# Side-chain replacements in a minibinder against a Clostridium DeoR family regulator

Target, a DeoR family transcriptional regulator from Clostridium (possibly a single domain of it): MTQAERQFAIRDYISDKRETSIKELMAEFGVSRNTIRSDLDAITPCTAFEMVPGHGGGIKALPGWSSGRRYLNQEQENLLAELLPGLQPEQQAVMKSILDAFALPKGSRQ

Starting minibinder, 68 residues: MSKKEKKKLNKKNIKKLKKLLKEYQSQPDPTMPENSNPDIYEVYLREIRDGEQLIELIKILIENLEKQ

Here is the predicted structure of the unmutated complex.
């Protein structure tokens, strides 16, 4: 995952979760606190969240703001994966790439 | 699985796929982060392309299930 891709994923994670923390982002994306702070600084101009004083460095998405990116939920991912074999081989490869791209944001997805 | 159970499953899956298709077709374009970094711009364009490809593939899946 590139730096730019991680920054977009963090933006979308905050938008989806509404509340999170630097600690949670470190765990989710598998990067250091300093890296998360740098990423948050980079996306601040395009986002609307506030830093909340407290344990773990709280982050709260402001009401009314959303990144606009829609992610698949687990039921939707499972449905598309189940139907995947009905596609032509080239289309299966494209769908697998898309399922990875539209899964909920994660830096350390297993 | 019986023929009746397969038809029932196909109808259920078509309904779910059509709902998902409508959700992705109606979503607004993503908000691009305000910066001049070419790498960020490429990720933004890829998000749009991925959405279009997902829509196309969902349509194909619906058509395949309708033909069964």
């Amino acid at each position: 995952m590139t730096q730019a891709e991680r920054q977009f994923a963090i933006r979308d994670y905050i938008s989806d979760k509404r509340e999170t923390s630097i600690k949670e982002l470190m765990a989710e994306f598998g990067v250091s606190r300093n890296t998360i702070r740098s990423d948050l600084d980079a996306i601040t101009p395009c986002t609307a969240f506030e830093m909340v004083p407290g344990h773990g460095g709280g982050i709260k998405a402001l009401p009314g703001w959303s990144s606009g990116r829609r992610y698949l939920n687990q039921e939707q991912e499972n449905l598309l994966a189940e139907l995947l074999p009905g596609l032509q081989p080239e289309q299966q490869a494209v769908m697998k790439s898309i399922l990875d791209a539209f899964a909920l944001p994660k830096g350390s997805r297993q | 699985m019986s023929k009746k159970e397969k038809k029932k499953l196909n109808k259920k899956n078509i309904k779910k796929l059509k709902k998902l298709l409508k959700e992705y077709q109606s979503q607004p374009d993503p908000t691009m982060p305000e910066n001049s970094n070419p790498d960020i711009y490429e990720v933004y364009l890829r998000e749009i392309r991925d959405g279009e490809q997902l829509i196309e593939l969902i349509k194909i899946l619906i058509e395949n299930l309708e033909k069964q």

The binder has two helices joined by a loop. Its leucines meet a hydrophobic target surface that includes Leu79, Leu83, Leu87, Met95, Ile98 and Phe102. Its loop and the start of its second helix lie by target Ala4, Phe8 and Cys46, while the end of its first helix meets target Arg70.

All structures and outcomes here are computed, and none of the estimated effects on binding has been tested experimentally. Each variant is built on the running best and compared with it.

## Y24F and I40L

Together, Y24F and I40L leave the modelled interface about as good as before. Binder Phe24 still touches target Arg70, Leu72 and Phe102, but lacks the hydroxyl that hydrogen-bonds to the Arg70 backbone. In the second helix, binder Leu40 adds target Ala42 to its neighbours. Loss and gain may offset each other, and the starting design remains the running best.

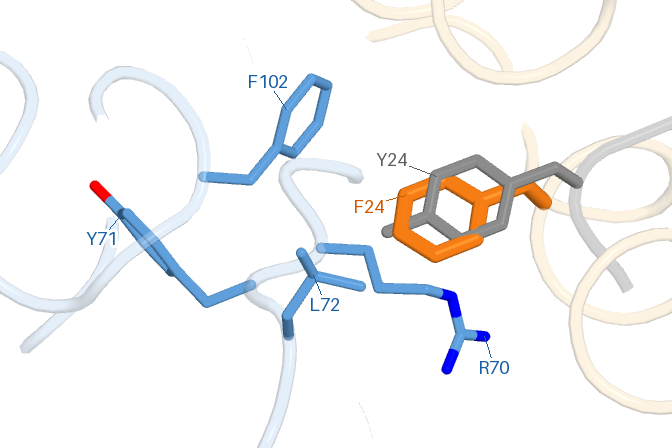
Y24F beside target Arg70, Tyr71, Leu72 and Phe102, with the old side chain gray, the new one orange and target residues blue. Only one of the repeated predictions is pictured each time, with dashes for its possible hydrogen bonds; the text follows the consensus of the predictions, so the two can differ.

## I40L and D50Y

The pair I40L and D50Y is predicted to be tolerated, without advantage. Binder Asp50, in the second helix, touches target Phe102, and the larger tyrosine also reaches Ile98 and Ala101. Binder Leu40 keeps target Phe8 but loses Ala4. The wider hydrophobic coverage at position 50 brings no net benefit in this pairing, and neither replacement is kept.

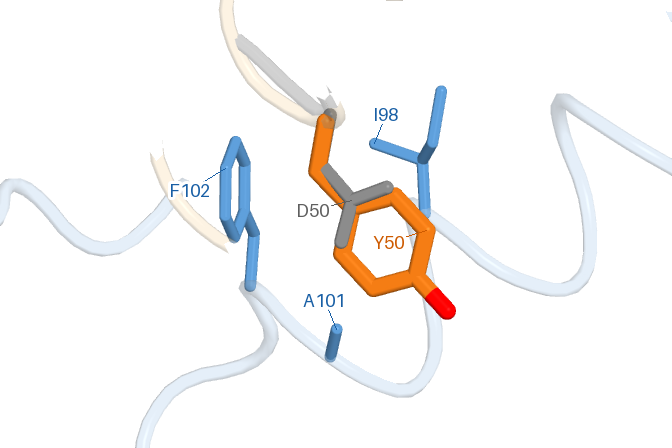
D50Y with target Ile98, Ala101 and Phe102.

## Y24W

With Y24W alone, the modelled interface improves. This first-helix position stays against target Arg70, Leu72 and Phe102, and the tyrosine's hydrogen bond gives way to one from the binder backbone to Arg70. Nearby, binder Glu23 exchanges its salt bridge with target Arg70 for a hydrogen bond to Gln76. The broader indole ring probably fills this largely nonpolar site more fully. This variant becomes the running best.

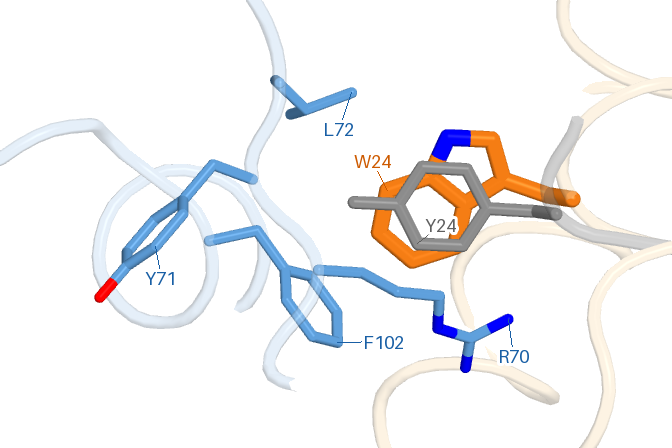
Y24W among target Arg70, Tyr71, Leu72 and Phe102.

## I40V

I40V makes no appreciable difference to the prediction. Shorter by one carbon, binder Val40 retains target Phe8 but no longer reaches Ala42, which suggests that the Ala42 contact contributes little. Isoleucine stays.

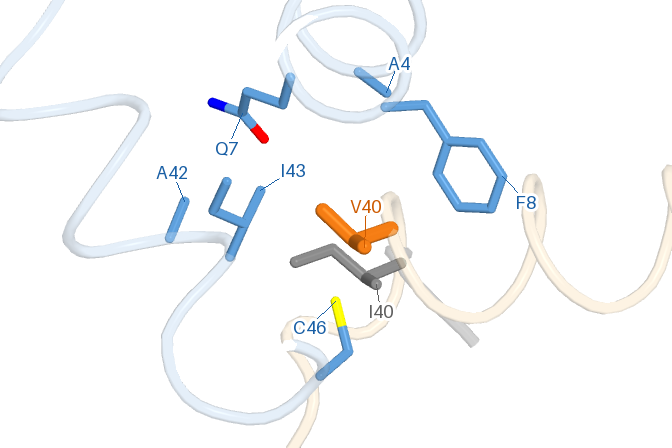
I40V with target Ala4, Gln7, Phe8 and Ala42.

## N37P

The loop replacement N37P is predicted to be neutral. Neither asparagine nor proline makes a lasting contact with the target here, and the loop seems to accommodate the more rigid residue. Binder Asp39 and Glu47 gain contacts with target Ala4 and Phe8, respectively, to no evident benefit. The running best is unchanged.

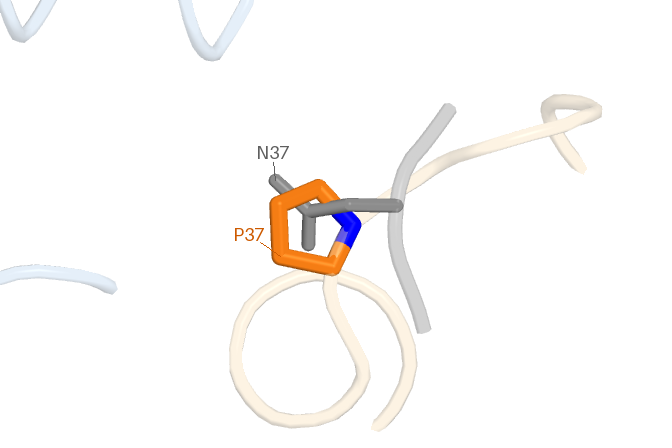
N37P, with no target residue near enough to be drawn.

## I40V and G51A

The modelled interface holds steady under I40V and G51A. Binder Val40 again gives up target Ala42. In the second helix, binder Gly51 only grazes target Arg70 and Phe102, and alanine just brushes Phe102, so the added methyl finds little to engage. Neither is carried forward.

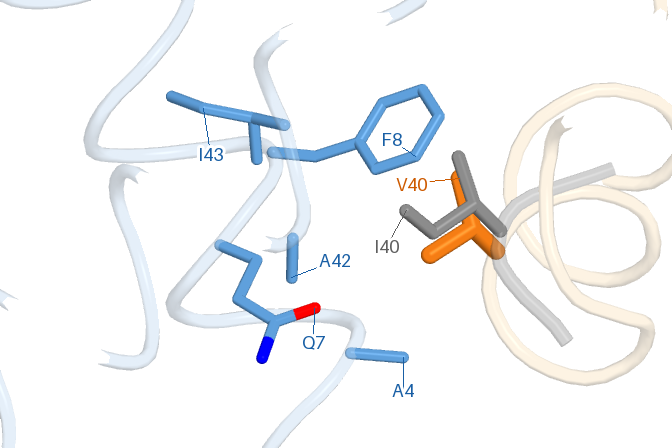
I40V near target Ala4, Gln7, Phe8, Ala42 and Ile43.

## E23M and R46V

Combining E23M with R46V is predicted to be tolerated. Binder Met23 loses the glutamate's hydrogen bond to target Gln76, and binder Val46, in the second helix, loses the arginine's salt bridge with target Glu5. These polar links appear dispensable, perhaps because water competes for them. With nothing gained overall, the running best stands.

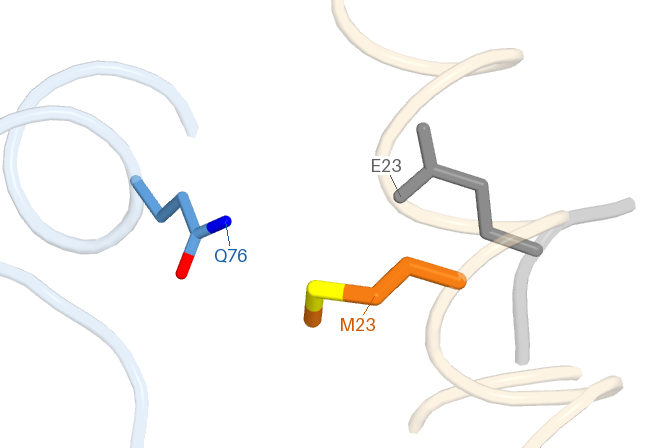
E23M beside target Gln76.

## L54Y and N64Y

With L54Y and N64Y, the modelled interface deteriorates sharply. In the running best, binder Leu54 sits against target Met95, Ile98 and Phe102, while binder Asn64, further along the second helix, hydrogen-bonds to the backbone of target Gly86. The variant cannot be placed reliably on the target, so its contacts are unknown. Crowding by tyrosine at position 54 is plausible, but either replacement could be responsible. Both are dropped.

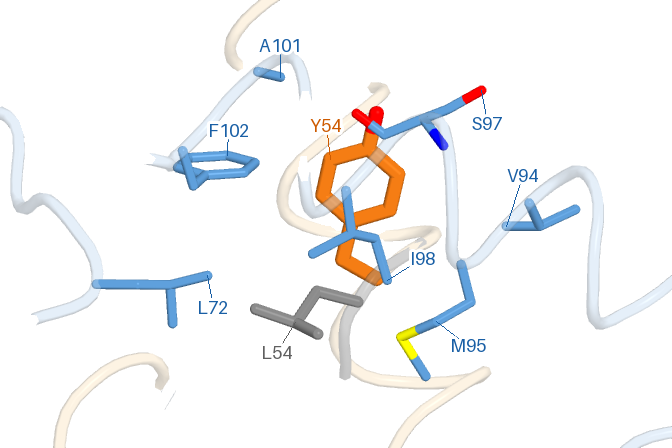
L54Y among target Leu72, Val94, Met95, Ile98 and Phe102.

## S26T and G51A

S26T with G51A leaves the prediction essentially level. Binder position 26, in the first helix, has no persistent target partner as serine or threonine, and binder Ala51 again only skims target Phe102. The unchanged contacts fit the outcome, and neither replacement is adopted.

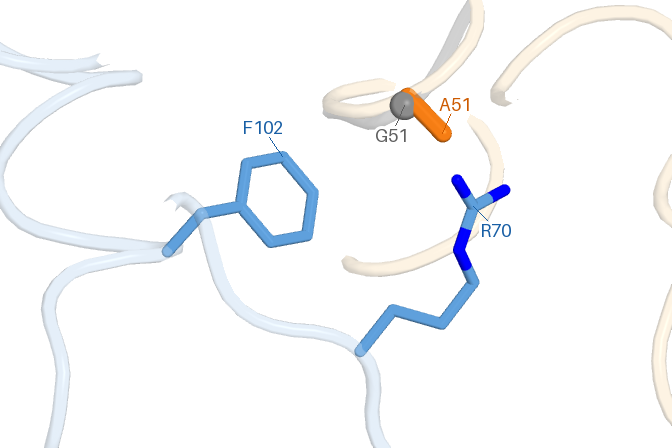
G51A with target Arg70 and Phe102.

## T31S and N35G

The loop replacements T31S and N35G are predicted to be advantageous. Whereas binder Thr31 has no stable partner, Ser31 settles against target Ser67. Its hydroxyl hydrogen-bonds to the backbone of target Ser66, and its own backbone bonds to target Arg11 and the Ser67 backbone. Binder position 35 remains at the fringe of target Pro45.

The smaller serine may fit more closely, and glycine may let the loop bend into place, but their contributions cannot be separated. Both enter the running best, despite a lost salt bridge between binder Glu47 and target Arg11.

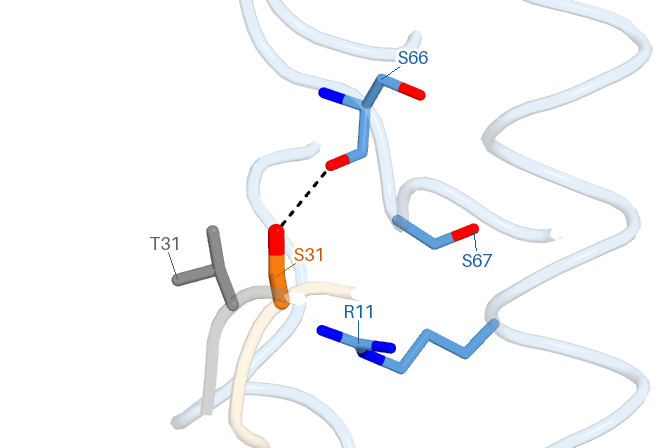
T31S with target Arg11, Ser66 and Ser67.

## W24F and N64K

The modelled interface deteriorates when W24F accompanies N64K. Binder Phe24 keeps the tryptophan's neighbours but offers them a smaller ring. Binder Lys64 rests against target Gly86 without the asparagine's hydrogen bond. In the loop, binder Ser31 also loses its bonds to target Arg11 and Ser66. Any of these changes could contribute, and the variant is set aside.

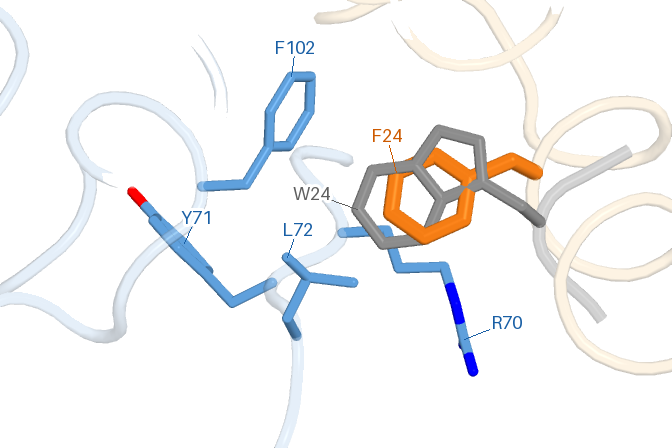
W24F beside target Arg70, Tyr71, Leu72 and Phe102.

## I40V and L54V

Pairing I40V with L54V is predicted to be severely damaging. Binder Val54 still touches target Ile98 and Phe102 but falls short of Met95, while binder Val40 trades target Gln7 and Ala42 for Ala4. Since I40V alone is neutral in an earlier design, L54V is the likelier cause. A short, beta-branched side chain may leave this hydrophobic site underfilled and also suit the helix less well. Neither is kept.

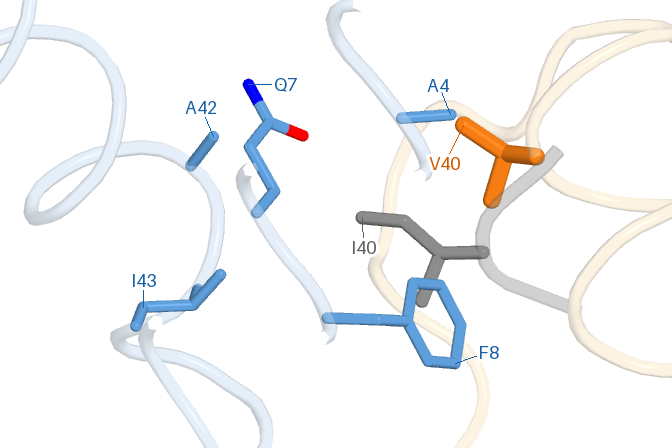
I40V among target Ala4, Gln7, Phe8, Ala42 and Ile43.

## W24F and Y44W

W24F plus Y44W gives a poorer modelled interface. Both binder positions keep their partners, with Trp44 in the second helix meeting target Phe8 as tyrosine does. Binder Ser31, however, loses its hydrogen bonds to target Arg11, Ser66 and Ser67. This echoes the previous W24F variant and suggests that Trp24 helps position the loop, although neither variant isolates the effect. The running best stays.

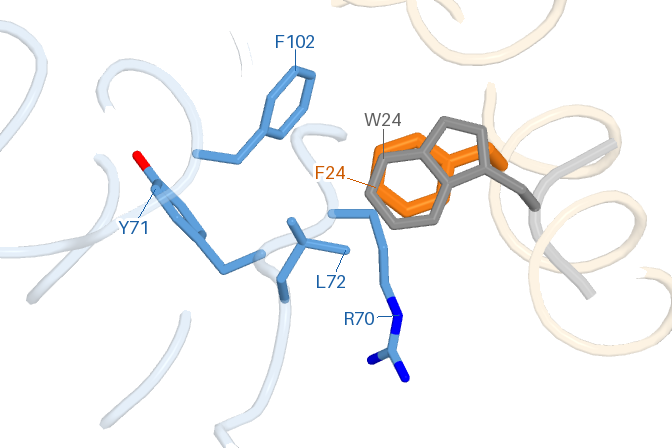
W24F with target Arg70, Tyr71, Leu72 and Phe102.

## M32E and S36A

With M32E and S36A in the loop, the modelled interface improves. Binder Ser36 only skirts target Ala42, Pro45 and Cys46, whereas alanine makes a definite contact with Cys46. Binder position 32 remains marginal to target Arg11, with no salt bridge despite its new charge. Elsewhere, binder Pro30 gains target Arg70 and binder Ile40 gains target Ala4.

Removing a hydroxyl may suit the nonpolar patch around target Cys46, but the benefit belongs to the pair. Both replacements join the running best.

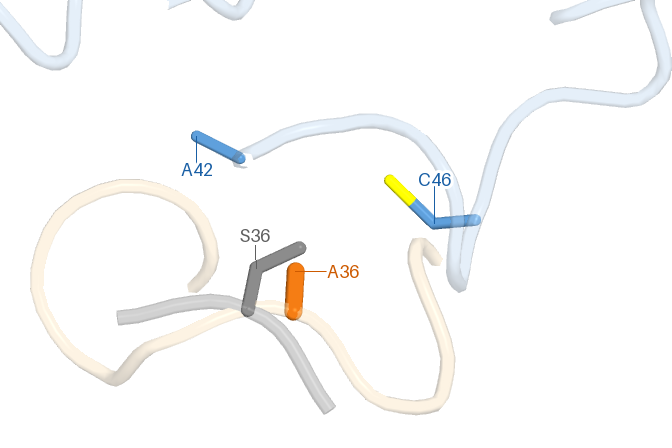
S36A beside target Ala42 and Cys46.

## N37L and L57V

The variant carrying N37L and L57V is predicted to be damaging. Binder Leu37 loses the asparagine's faint contact with target Gln7. In the second helix, binder Leu57 spans target Gln91, Val94 and Met95, while valine touches only Met95 and Leu87. Binder Ile60 also parts from target Leu87. Reduced reach at position 57 is a reasonable explanation, though the loop replacement may share the cost. Both are discarded.

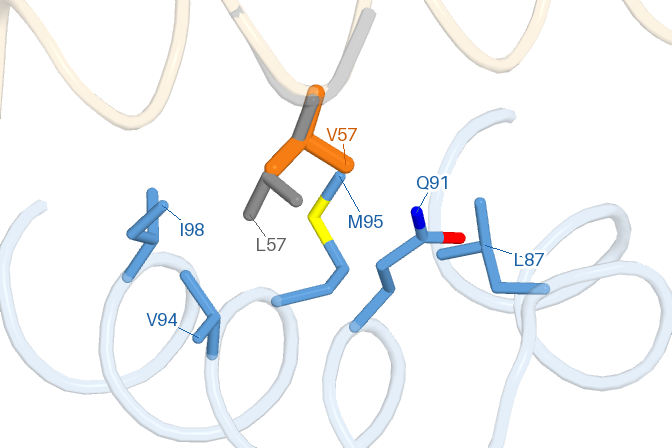
L57V among target Leu87, Gln91, Val94, Met95 and Ile98.

## N37P and Y44W

Under N37P and Y44W, the modelled interface deteriorates. Binder Pro37 now meets target Ala42, and binder Trp44 keeps target Phe8, but binder Ser31 loses its hydrogen bonds to target Arg11 and Ser66. Proline is neutral in the earlier loop, so the revised loop may accept it less readily, at least alongside Trp44. The running best is retained.

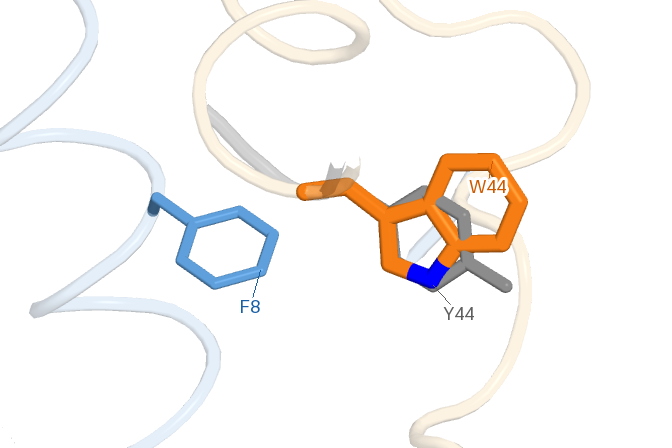
Y44W beside target Phe8.

## D39E

D39E has little predicted effect. Binder position 39, at the start of the second helix, makes only glancing contact with target Ala4 as either acid. The longer side chain finds no new partner, and aspartate stays.

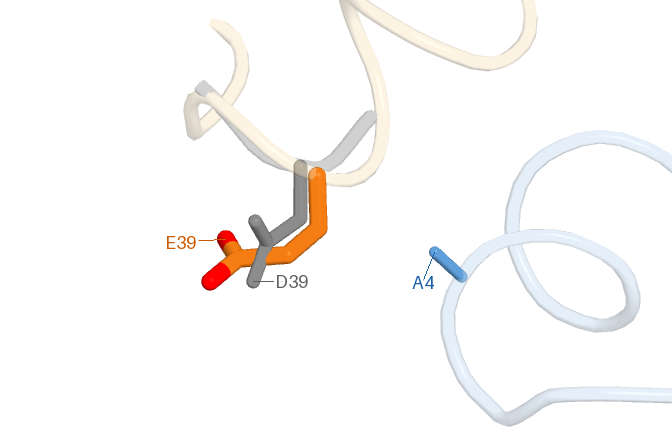
D39E near target Ala4.

## S31I and Y44W

S31I together with Y44W is predicted to be tolerated. Lacking a hydroxyl, binder Ile31 loses the bond to target Ser66, yet its backbone still bonds to target Arg11 and Ser67. Binder Trp44 stays on target Phe8. Backbone placement therefore seems more important than the serine hydroxyl, and Trp44 is not invariably harmful. Neither replacement is taken up.

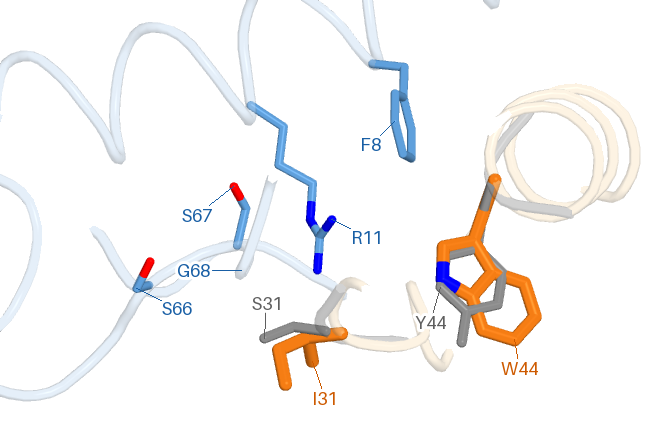
S31I and Y44W with target Phe8, Arg11, Ser66, Ser67 and Gly68.

## The final design

The overall best carries Y24W, T31S, M32E, N35G and S36A. Its interface is modelled with confidence and is predicted to be far better than that of the starting design.

Final sequence: MSKKEKKKLNKKNIKKLKKLLKEWQSQPDPSEPEGANPDIYEVYLREIRDGEQLIELIKILIENLEKQ

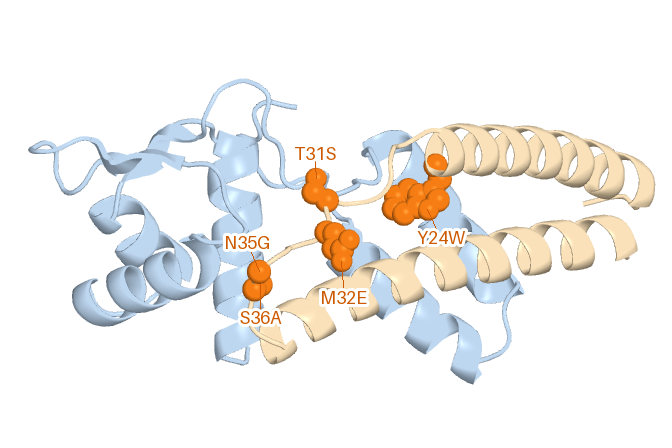
The final complex, with the target pale blue, the binder pale orange and side chains that differ from the start as orange spheres.

## What this target wants from a binder

The predictions favor well-fitted hydrophobic side chains on both helices. Tryptophan is preferred at binder position 24, against target Arg70, Tyr71, Leu72 and Phe102, and is the only gain traced to a single replacement. Leucine suits binder positions 54 and 57, around target Met95. Binder Leu17, Leu20, Ile60 and Leu61 cover the target's leucine-rich surface, though no variant tests them.

The predictions also favor a loop whose backbone at position 31 bonds to target Arg11 and Ser67. The best loop combines Ser31, Glu32, Gly35 and Ala36, with the alanine against target Cys46. Near target Phe8 there is more latitude: binder position 40 accepts isoleucine, leucine or valine. The polar contacts of binder Glu23 and Arg46 appear optional, and conservative changes at positions 26, 39 and 51 offer little.

The changes to avoid, with the caution that each comes from paired replacements, are valine or tyrosine at binder position 54, valine at 57, and phenylalanine in place of Trp24. Keeping binder Asn64 and its hydrogen bond to target Gly86 is likewise the safer choice, as is leaving Asn37 alone in the revised loop. Added salt bridges do not rescue the variants in which that loop loses backbone bonds to the target.